# Designing a minibinder against a DUF2218 protein

The target was a DUF2218 domain-containing protein from Roseobacteraceae, possibly just one domain of it.

Target sequence: MQLHSTFSTQRGGRYLSALCHHFGRKVEAWCDADTGWVTFPFGRCDLKQDVSGLRLVISATSQADLDRVVQVVTSHLERFAFLEHPELEWNHPAETSPSAMSEPTPHH

The starting binder had 66 residues and three helices.

Starting sequence: QSRRNRRVAELVARFVRAFERLRRSGGRDEAAFDEILDAIEDLFDEFEDNDEFIDDFFRFIRRLLQ

Predicted structure:
Amino acid sequence: MQLHSTFSTQRGGRYLSALCHHFGRKVEAWCDADTGWVTFPFGRCDLKQDVSGLRLVISATSQADLDRVVQVVTSHLERFAFLEHPELEWNHPAETSPSAMSEPTPHH
Amino acid sequence: QSRRNRRVAELVARFVRAFERLRRSGGRDEAAFDEILDAIEDLFDEFEDNDEFIDDFFRFIRRLLQ
Repeated sequence: MQLHSTFSTQRGGRYLSALCHHFGRKVEAWCDADTGWVTFPFGRCDLKQDVSGLRLVISATSQADLDRVVQVVTSHLERFAFLEHPELEWNHPAETSPSAMSEPTPHH
Repeated sequence: QSRRNRRVAELVARFVRAFERLRRSGGRDEAAFDEILDAIEDLFDEFEDNDEFIDDFFRFIRRLLQ
């Protein structure tokens, strides 16, 4: 099970490093300048950054664990990015459009 | 009096000073930005299991920076 989110920022590398460094004190984590990952007991977060921002992919084997990874990653990113007021939307792969269009129903 | 109260006061002062430097530079002072991230990391290291306190910290900071 996966969810995806992006955060538009010019400081994606700084937040990538901050998240991976912080979580790496307690769990397995790693990053370089452009990519990283964090492995929680209940799931995983993969990160990529470029000039447009920070992309996050979270994965878990149950919905409860997926929600837990969402909460942990979102709360920490919002606090590190306190000055930019991030608004993260988490999308399912089957539901996710490339542009994250408004959600409306496809029926009809 | 605990050392924790002194550390909180130091974190507040670091955050406010770095924010003012960043604001005066129009967001261009990268060292000030790094200091803000370092202060947030230190806040998490001291109080990671106390989400209510961390939220109160940011509420207090927002009030100071208005």

The site was mostly helical. It combined the target's positively charged Arg11, Arg14, Arg25, Lys26 and Arg79 with Tyr15, Ala18, His22, His76, Phe80, Phe82 and Leu83. Every structure and effect described here was predicted, and none came from a binding measurement.

Each variant was built on the best design so far and compared with it. Mutated residues always belonged to the binder, and their contact partners to the target.

## Helix 2 and the start of helix 3

The first variant had serine in place of Glu41, which had hydrogen-bonded to His21, and phenylalanine in place of Asp45, which had formed a salt bridge with Arg25. Predicted affinity rose, and both mutations were kept. Ser41 lay against Phe80 and Phe45 against Arg25. Closer packing may have outweighed the lost polar contacts, though neither mutation could be credited alone.

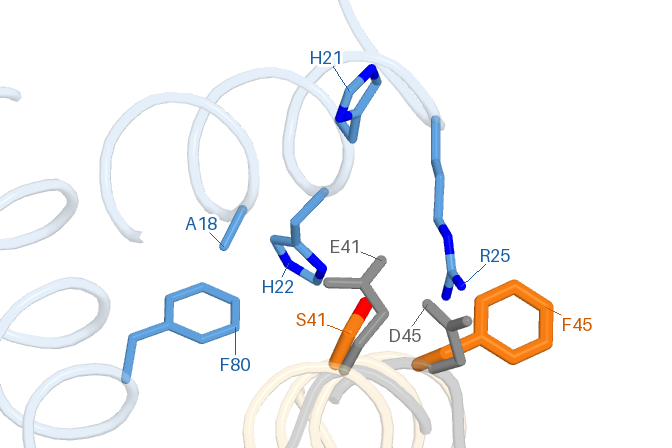
Serine at 41 and phenylalanine at 45 near His21, Arg25 and Phe80, with old side chains gray, new ones orange and target residues blue. These views use one predicted model apiece and draw its polar contacts as dashes; the text goes by what most predictions agree on, which may be fewer bonds.

Next came alanine in place of Ile54, a helix 3 residue resting on Arg79. Predicted affinity fell sharply. Alanine hardly reached the arginine. Isoleucine's larger hydrophobic side chain probably covered the carbon stem of Arg79, and may also have supported the binder's own fold.

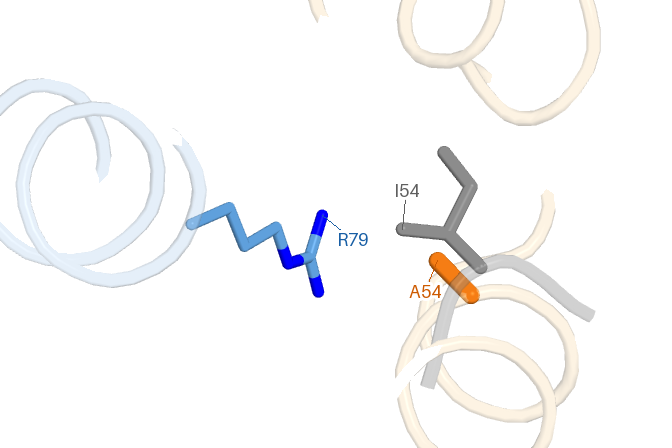
Alanine in place of Ile54, beside Arg79.

Leucine in place of Phe33 removed a helix 2 ring that had touched Arg11, Arg14 and Tyr15. This variant's predicted affinity fell. Leucine kept both arginines but missed Tyr15, and the binder's Gly27 and Glu30 lost their polar bonds to Arg11. The broad ring seemed to hold this end of the interface together.

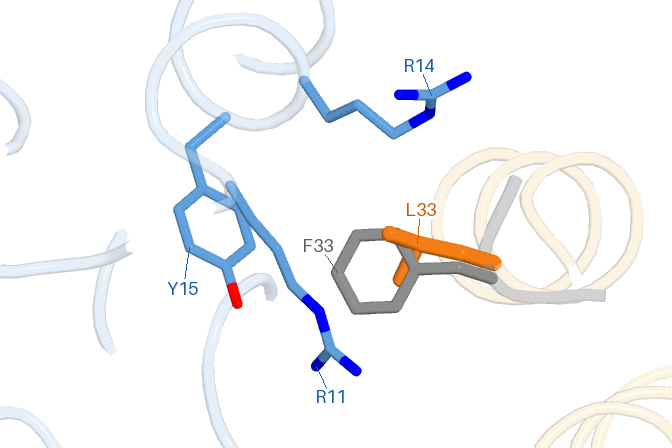
Leucine in place of Phe33, with Arg11, Arg14 and Tyr15.

## The edges of the interface

With glutamine in place of Phe45, which had leaned on Arg25, predicted affinity stayed about level. Glutamine both packed against Arg25 and hydrogen-bonded to it, suggesting that a ring was not essential here. Phe45 was retained.

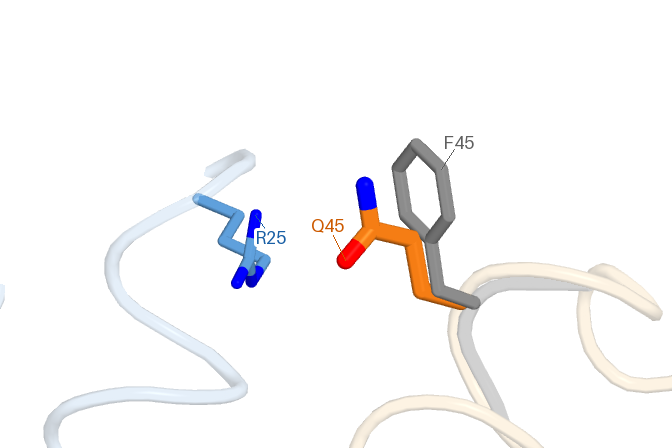
Glutamine in place of Phe45, next to Arg25.

Another variant put tyrosine in place of both Phe45, the neighbor of Arg25, and Glu48, a loop residue salt-bridged to Lys26. Predicted affinity fell. Tyr45 contacted Arg25 and Lys26, while Tyr48 only grazed the lysine. Losing the charge pair was a plausible cause, but the two mutations were not separated.

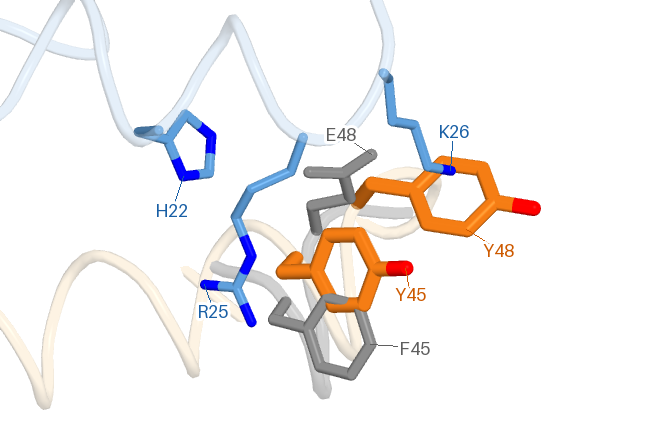
Tyrosines at 45 and 48, with His22, Arg25 and Lys26.

Asp34, on helix 2, had packed against Arg14 and formed a salt bridge with it. Alanine in its place left predicted affinity essentially unchanged, and the aspartate stayed. Alanine made little contact with Arg14, so the bridge apparently contributed little, perhaps because water competes well for charges at an interface's edge.

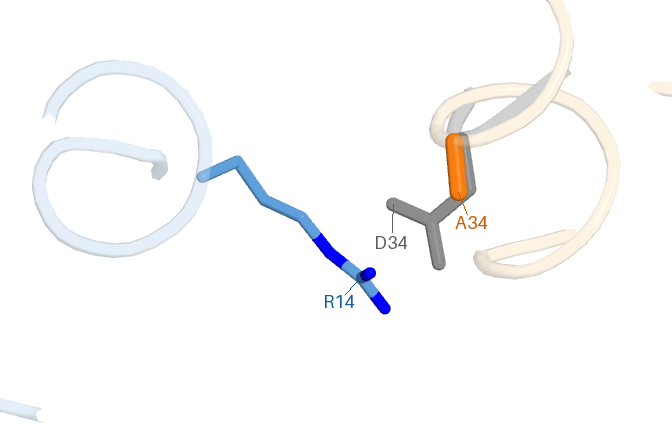
Alanine in place of Asp34, beside Arg14.

## Around the target's Arg79 and Phe82

On helix 3, glutamate went in place of both Asp55, salt-bridged to Arg79, and Leu65, which had rested on Phe82. A fall in predicted affinity followed. Glu55 scarcely touched Arg79 despite keeping the negative charge, and Glu65 merely brushed Phe82, Leu83 and His85. The lost bridge, the charge beside a hydrophobic patch, or both could have been responsible.

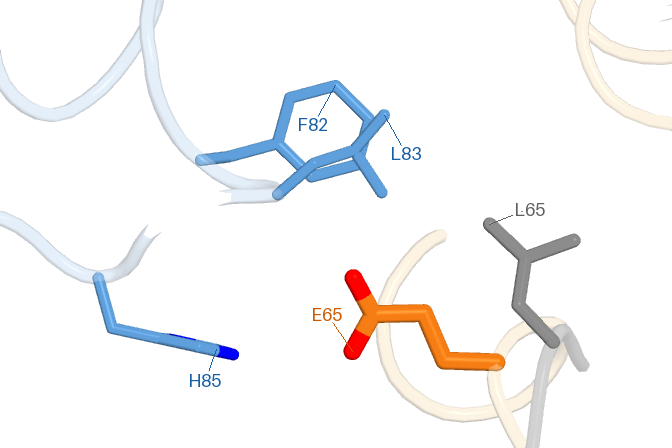
Glutamate in place of Leu65, near Phe82, Leu83 and His85.

Aspartate in place of Leu22, a helix 1 residue just within reach of Arg11 and Leu83, was paired with glutamate in place of Ile40, which had packed on Arg79 and Phe80 from helix 2. Together they made predicted affinity fall. Asp22 bridged to Arg11, but the binder's Glu30 and Glu48 lost their salt bridges. Glu40 sat against Phe80 and Phe82, where shielding a charge from water was probably costly, although its share of the loss was unknown.

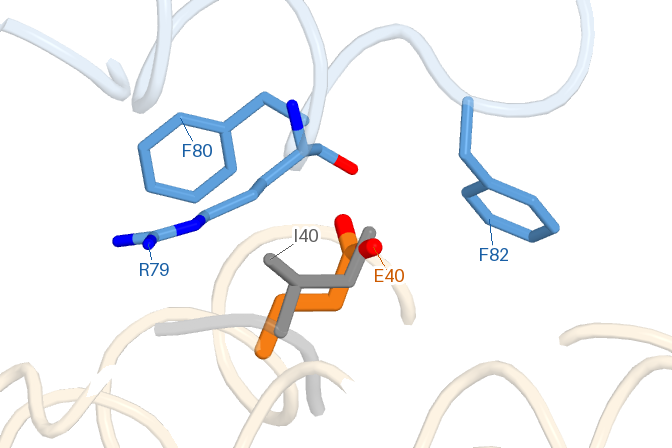
Glutamate in place of Ile40, with Arg79, Phe80 and Phe82.

Glutamate was then tried in place of Arg62, a helix 3 residue lying against Phe82. Predicted affinity rose, and Glu62 joined the best design so far. The glutamate itself barely met Phe82, while the binder's Leu37, Ser41 and Phe45 gained contacts with Ala18, His22 and Lys26, respectively. Reversing the charge may have suited this positively charged site and let helix 2 settle closer.

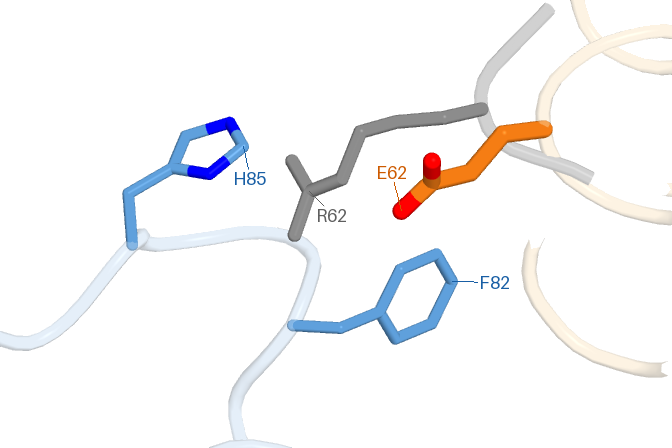
Glutamate in place of Arg62, near Phe82 and His85.

Phe58, also on helix 3, had spanned Arg79 and Phe82. With glutamine in its place, predicted affinity hardly moved, so phenylalanine remained. Gln58 made no lasting target contact, but the binder's Phe19 and Ile36 picked up contacts with Phe82, which may have compensated.

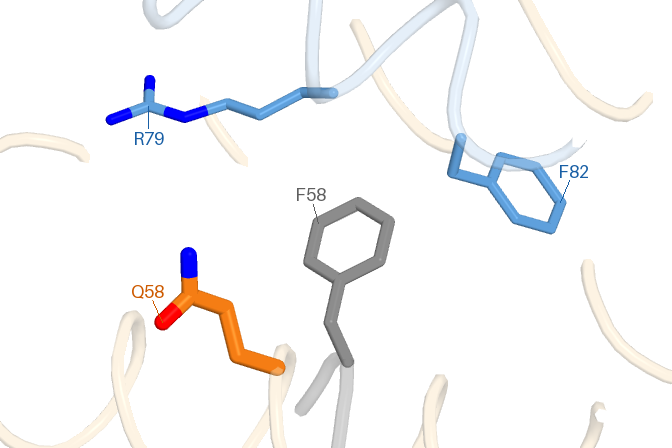
Glutamine in place of Phe58, with Arg79 and Phe82.

The same glutamine in place of Phe58 was combined with proline in place of Glu48, the partner of Lys26. Here predicted affinity fell steeply. Pro48 had no consistent target contact, and Gln58 only skimmed Arg79. Since glutamine alone had been tolerated, suspicion fell on proline, which removed a salt bridge and restricted the loop's backbone, though the combination itself might have mattered.

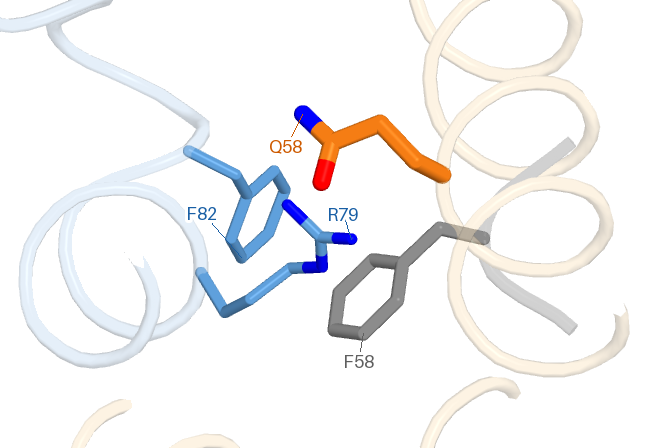
Glutamine in place of Phe58 in the variant with Pro48, beside Arg79 and Phe82.

## Along helix 2 and the tip of helix 3

Leu37, on helix 2, had nestled among Arg14, Tyr15, Ala18 and Phe80. Isoleucine in its place, together with lysine in place of Leu65 beside Phe82, produced a large fall in predicted affinity. Ile37 kept only Ala18 and Phe80, while Lys65 touched Phe82 and Leu83 and hydrogen-bonded to His85. Isoleucine branches nearer the backbone and may have filled the pocket less well, but the added positive charge could also have hurt.

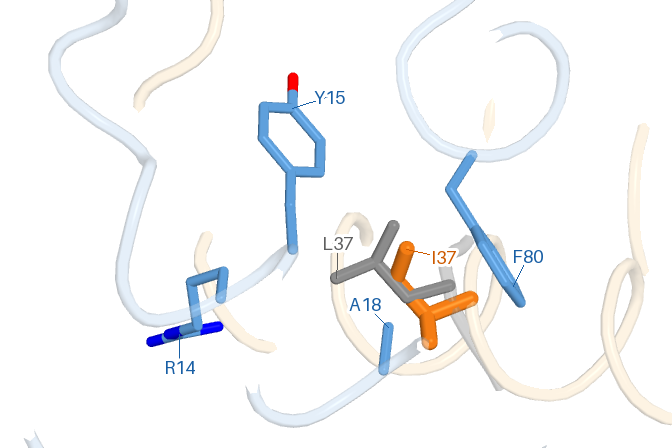
Isoleucine in place of Leu37, among Arg14, Tyr15, Ala18 and Phe80.

Isoleucine in place of Leu65 altered the contact with Phe82 on its own. Predicted affinity fell. Ile65 only grazed Phe82 and Leu83, and the binder's Ile40 also lost touch with Phe82. Hydrophobicity alone was apparently insufficient, and leucine's shape probably mattered too.

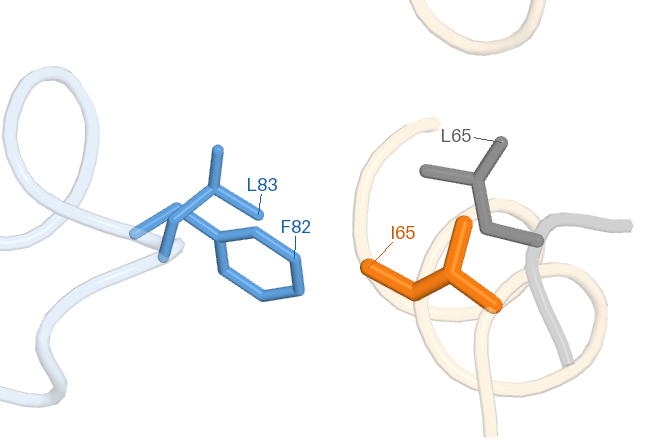
Isoleucine in place of Leu65, with Phe82 and Leu83.

When tyrosine went in place of Asp34, the salt-bridge partner of Arg14, predicted affinity fell. Tyr34 still packed on Arg14 and hydrogen-bonded to it, while the binder's Ile40 lost Phe82. Because alanine had been tolerated, the ring's bulk was a likelier cause than the missing charge.

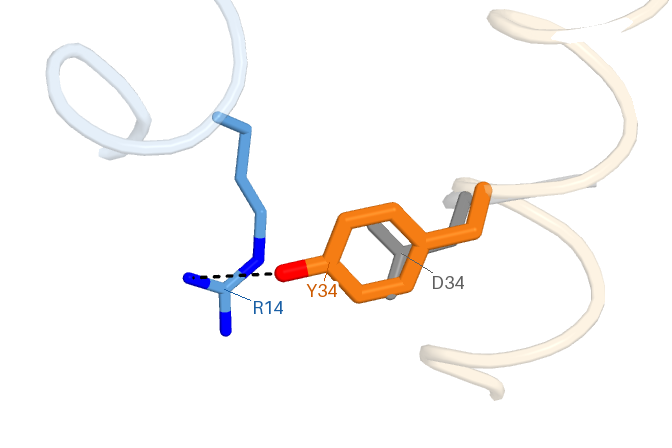
Tyrosine in place of Asp34, beside Arg14.

## The two ends of helix 2

Phe44 had sat among His22, His76, Arg79 and Phe80. Tyrosine in its place added a single hydroxyl group, and predicted affinity fell. Tyr44 kept the first three partners but lost Phe80, suggesting that the pocket had little room for a longer, more polar side chain.

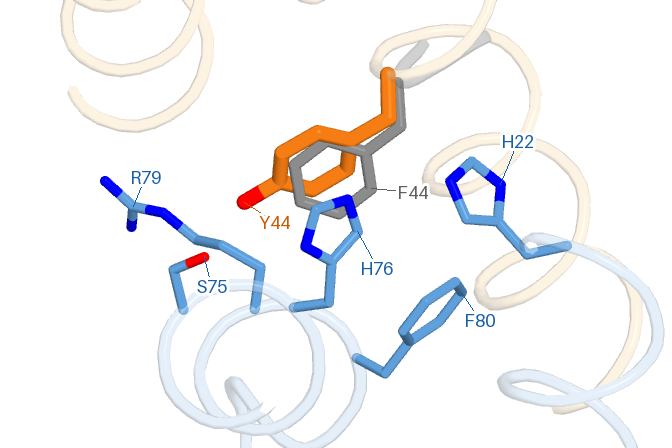
Tyrosine in place of Phe44, with His22, Ser75, His76, Arg79 and Phe80.

Leucine in place of Phe44, in the same pocket, brought a rise in predicted affinity and was carried forward. Leu44 gave up His22 but kept His76, Arg79 and Phe80. The binder's Ser41 gained a backbone hydrogen bond with Arg25, and its Asp51 regained a salt bridge with Arg79. A smaller hydrophobic side chain probably let the neighboring residues approach more closely.

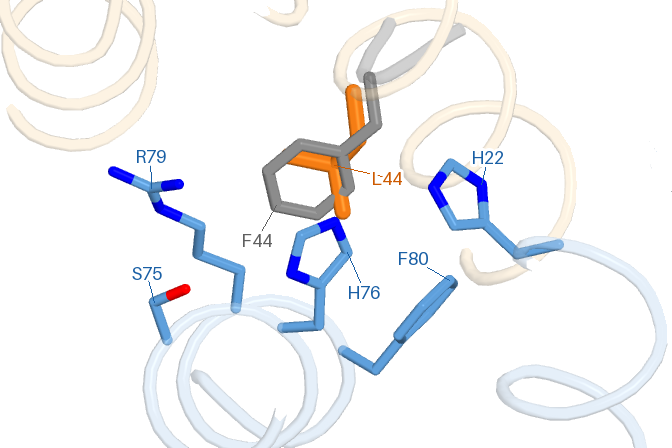
Leucine in place of Phe44, with His22, Ser75, His76, Arg79 and Phe80.

Aspartate in place of Glu30, which had bridged to both Arg11 and Arg14, came with glutamine in place of Phe58, the contact for Arg79 and Phe82. Predicted affinity fell for this pair. Asp30 still touched Arg14 but bridged only to Arg11, and Gln58 again lacked a stable partner. Aspartate's shorter reach was a likely cause, although glutamine had been tolerated only before Leu44 was introduced.

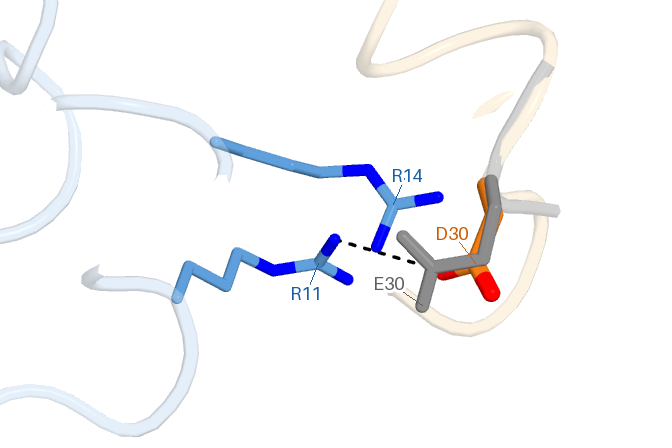
Aspartate in place of Glu30, with Arg11 and Arg14.

## The whole interface

The best design overall carried Ser41, Leu44, Phe45 and Glu62. Its predicted affinity was far above that of the start, and its interface was modelled with confidence.

Final sequence: QSRRNRRVAELVARFVRAFERLRRSGGRDEAAFDEILDAISDLLFEFEDNDEFIDDFFRFIERLLQ

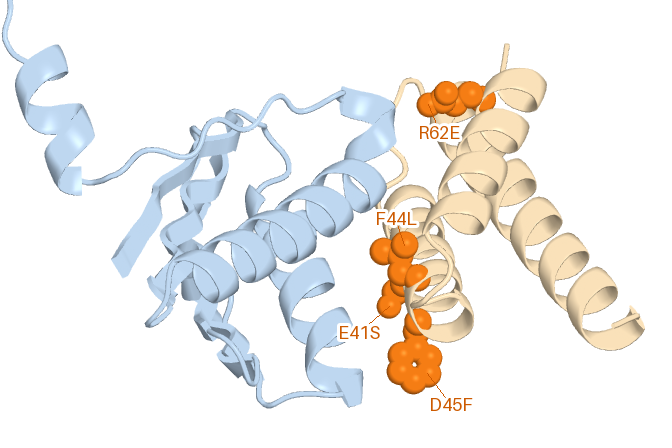
The final complex, with the target pale blue, the binder pale orange and the side chains that differ from the start as orange spheres.

The predictions favored a close-fitting hydrophobic strip on the binder: phenylalanine at 33 against Tyr15, leucine at 44 against His76, Arg79 and Phe80, isoleucine at 54 by Arg79, and leucine at 65 near Phe82. Leu37 and Ile40 also appeared worth keeping, though they were changed only in pairs.

Around that strip, the predictions favored acidic residues facing the target's positive charges, with glutamate preferred to arginine at 62. Evidence for Glu30, Glu48 and Asp55 came only from paired mutations, as did that for serine at 41. Positions 34, 45 and 58 were more forgiving, accepting alanine, glutamine and glutamine, respectively.

The changes to avoid, by these predictions, were tyrosine at 34 or 44, leucine at 33, alanine at 54 and isoleucine at 65, and probably also proline at 48 and charges at 40 or 65.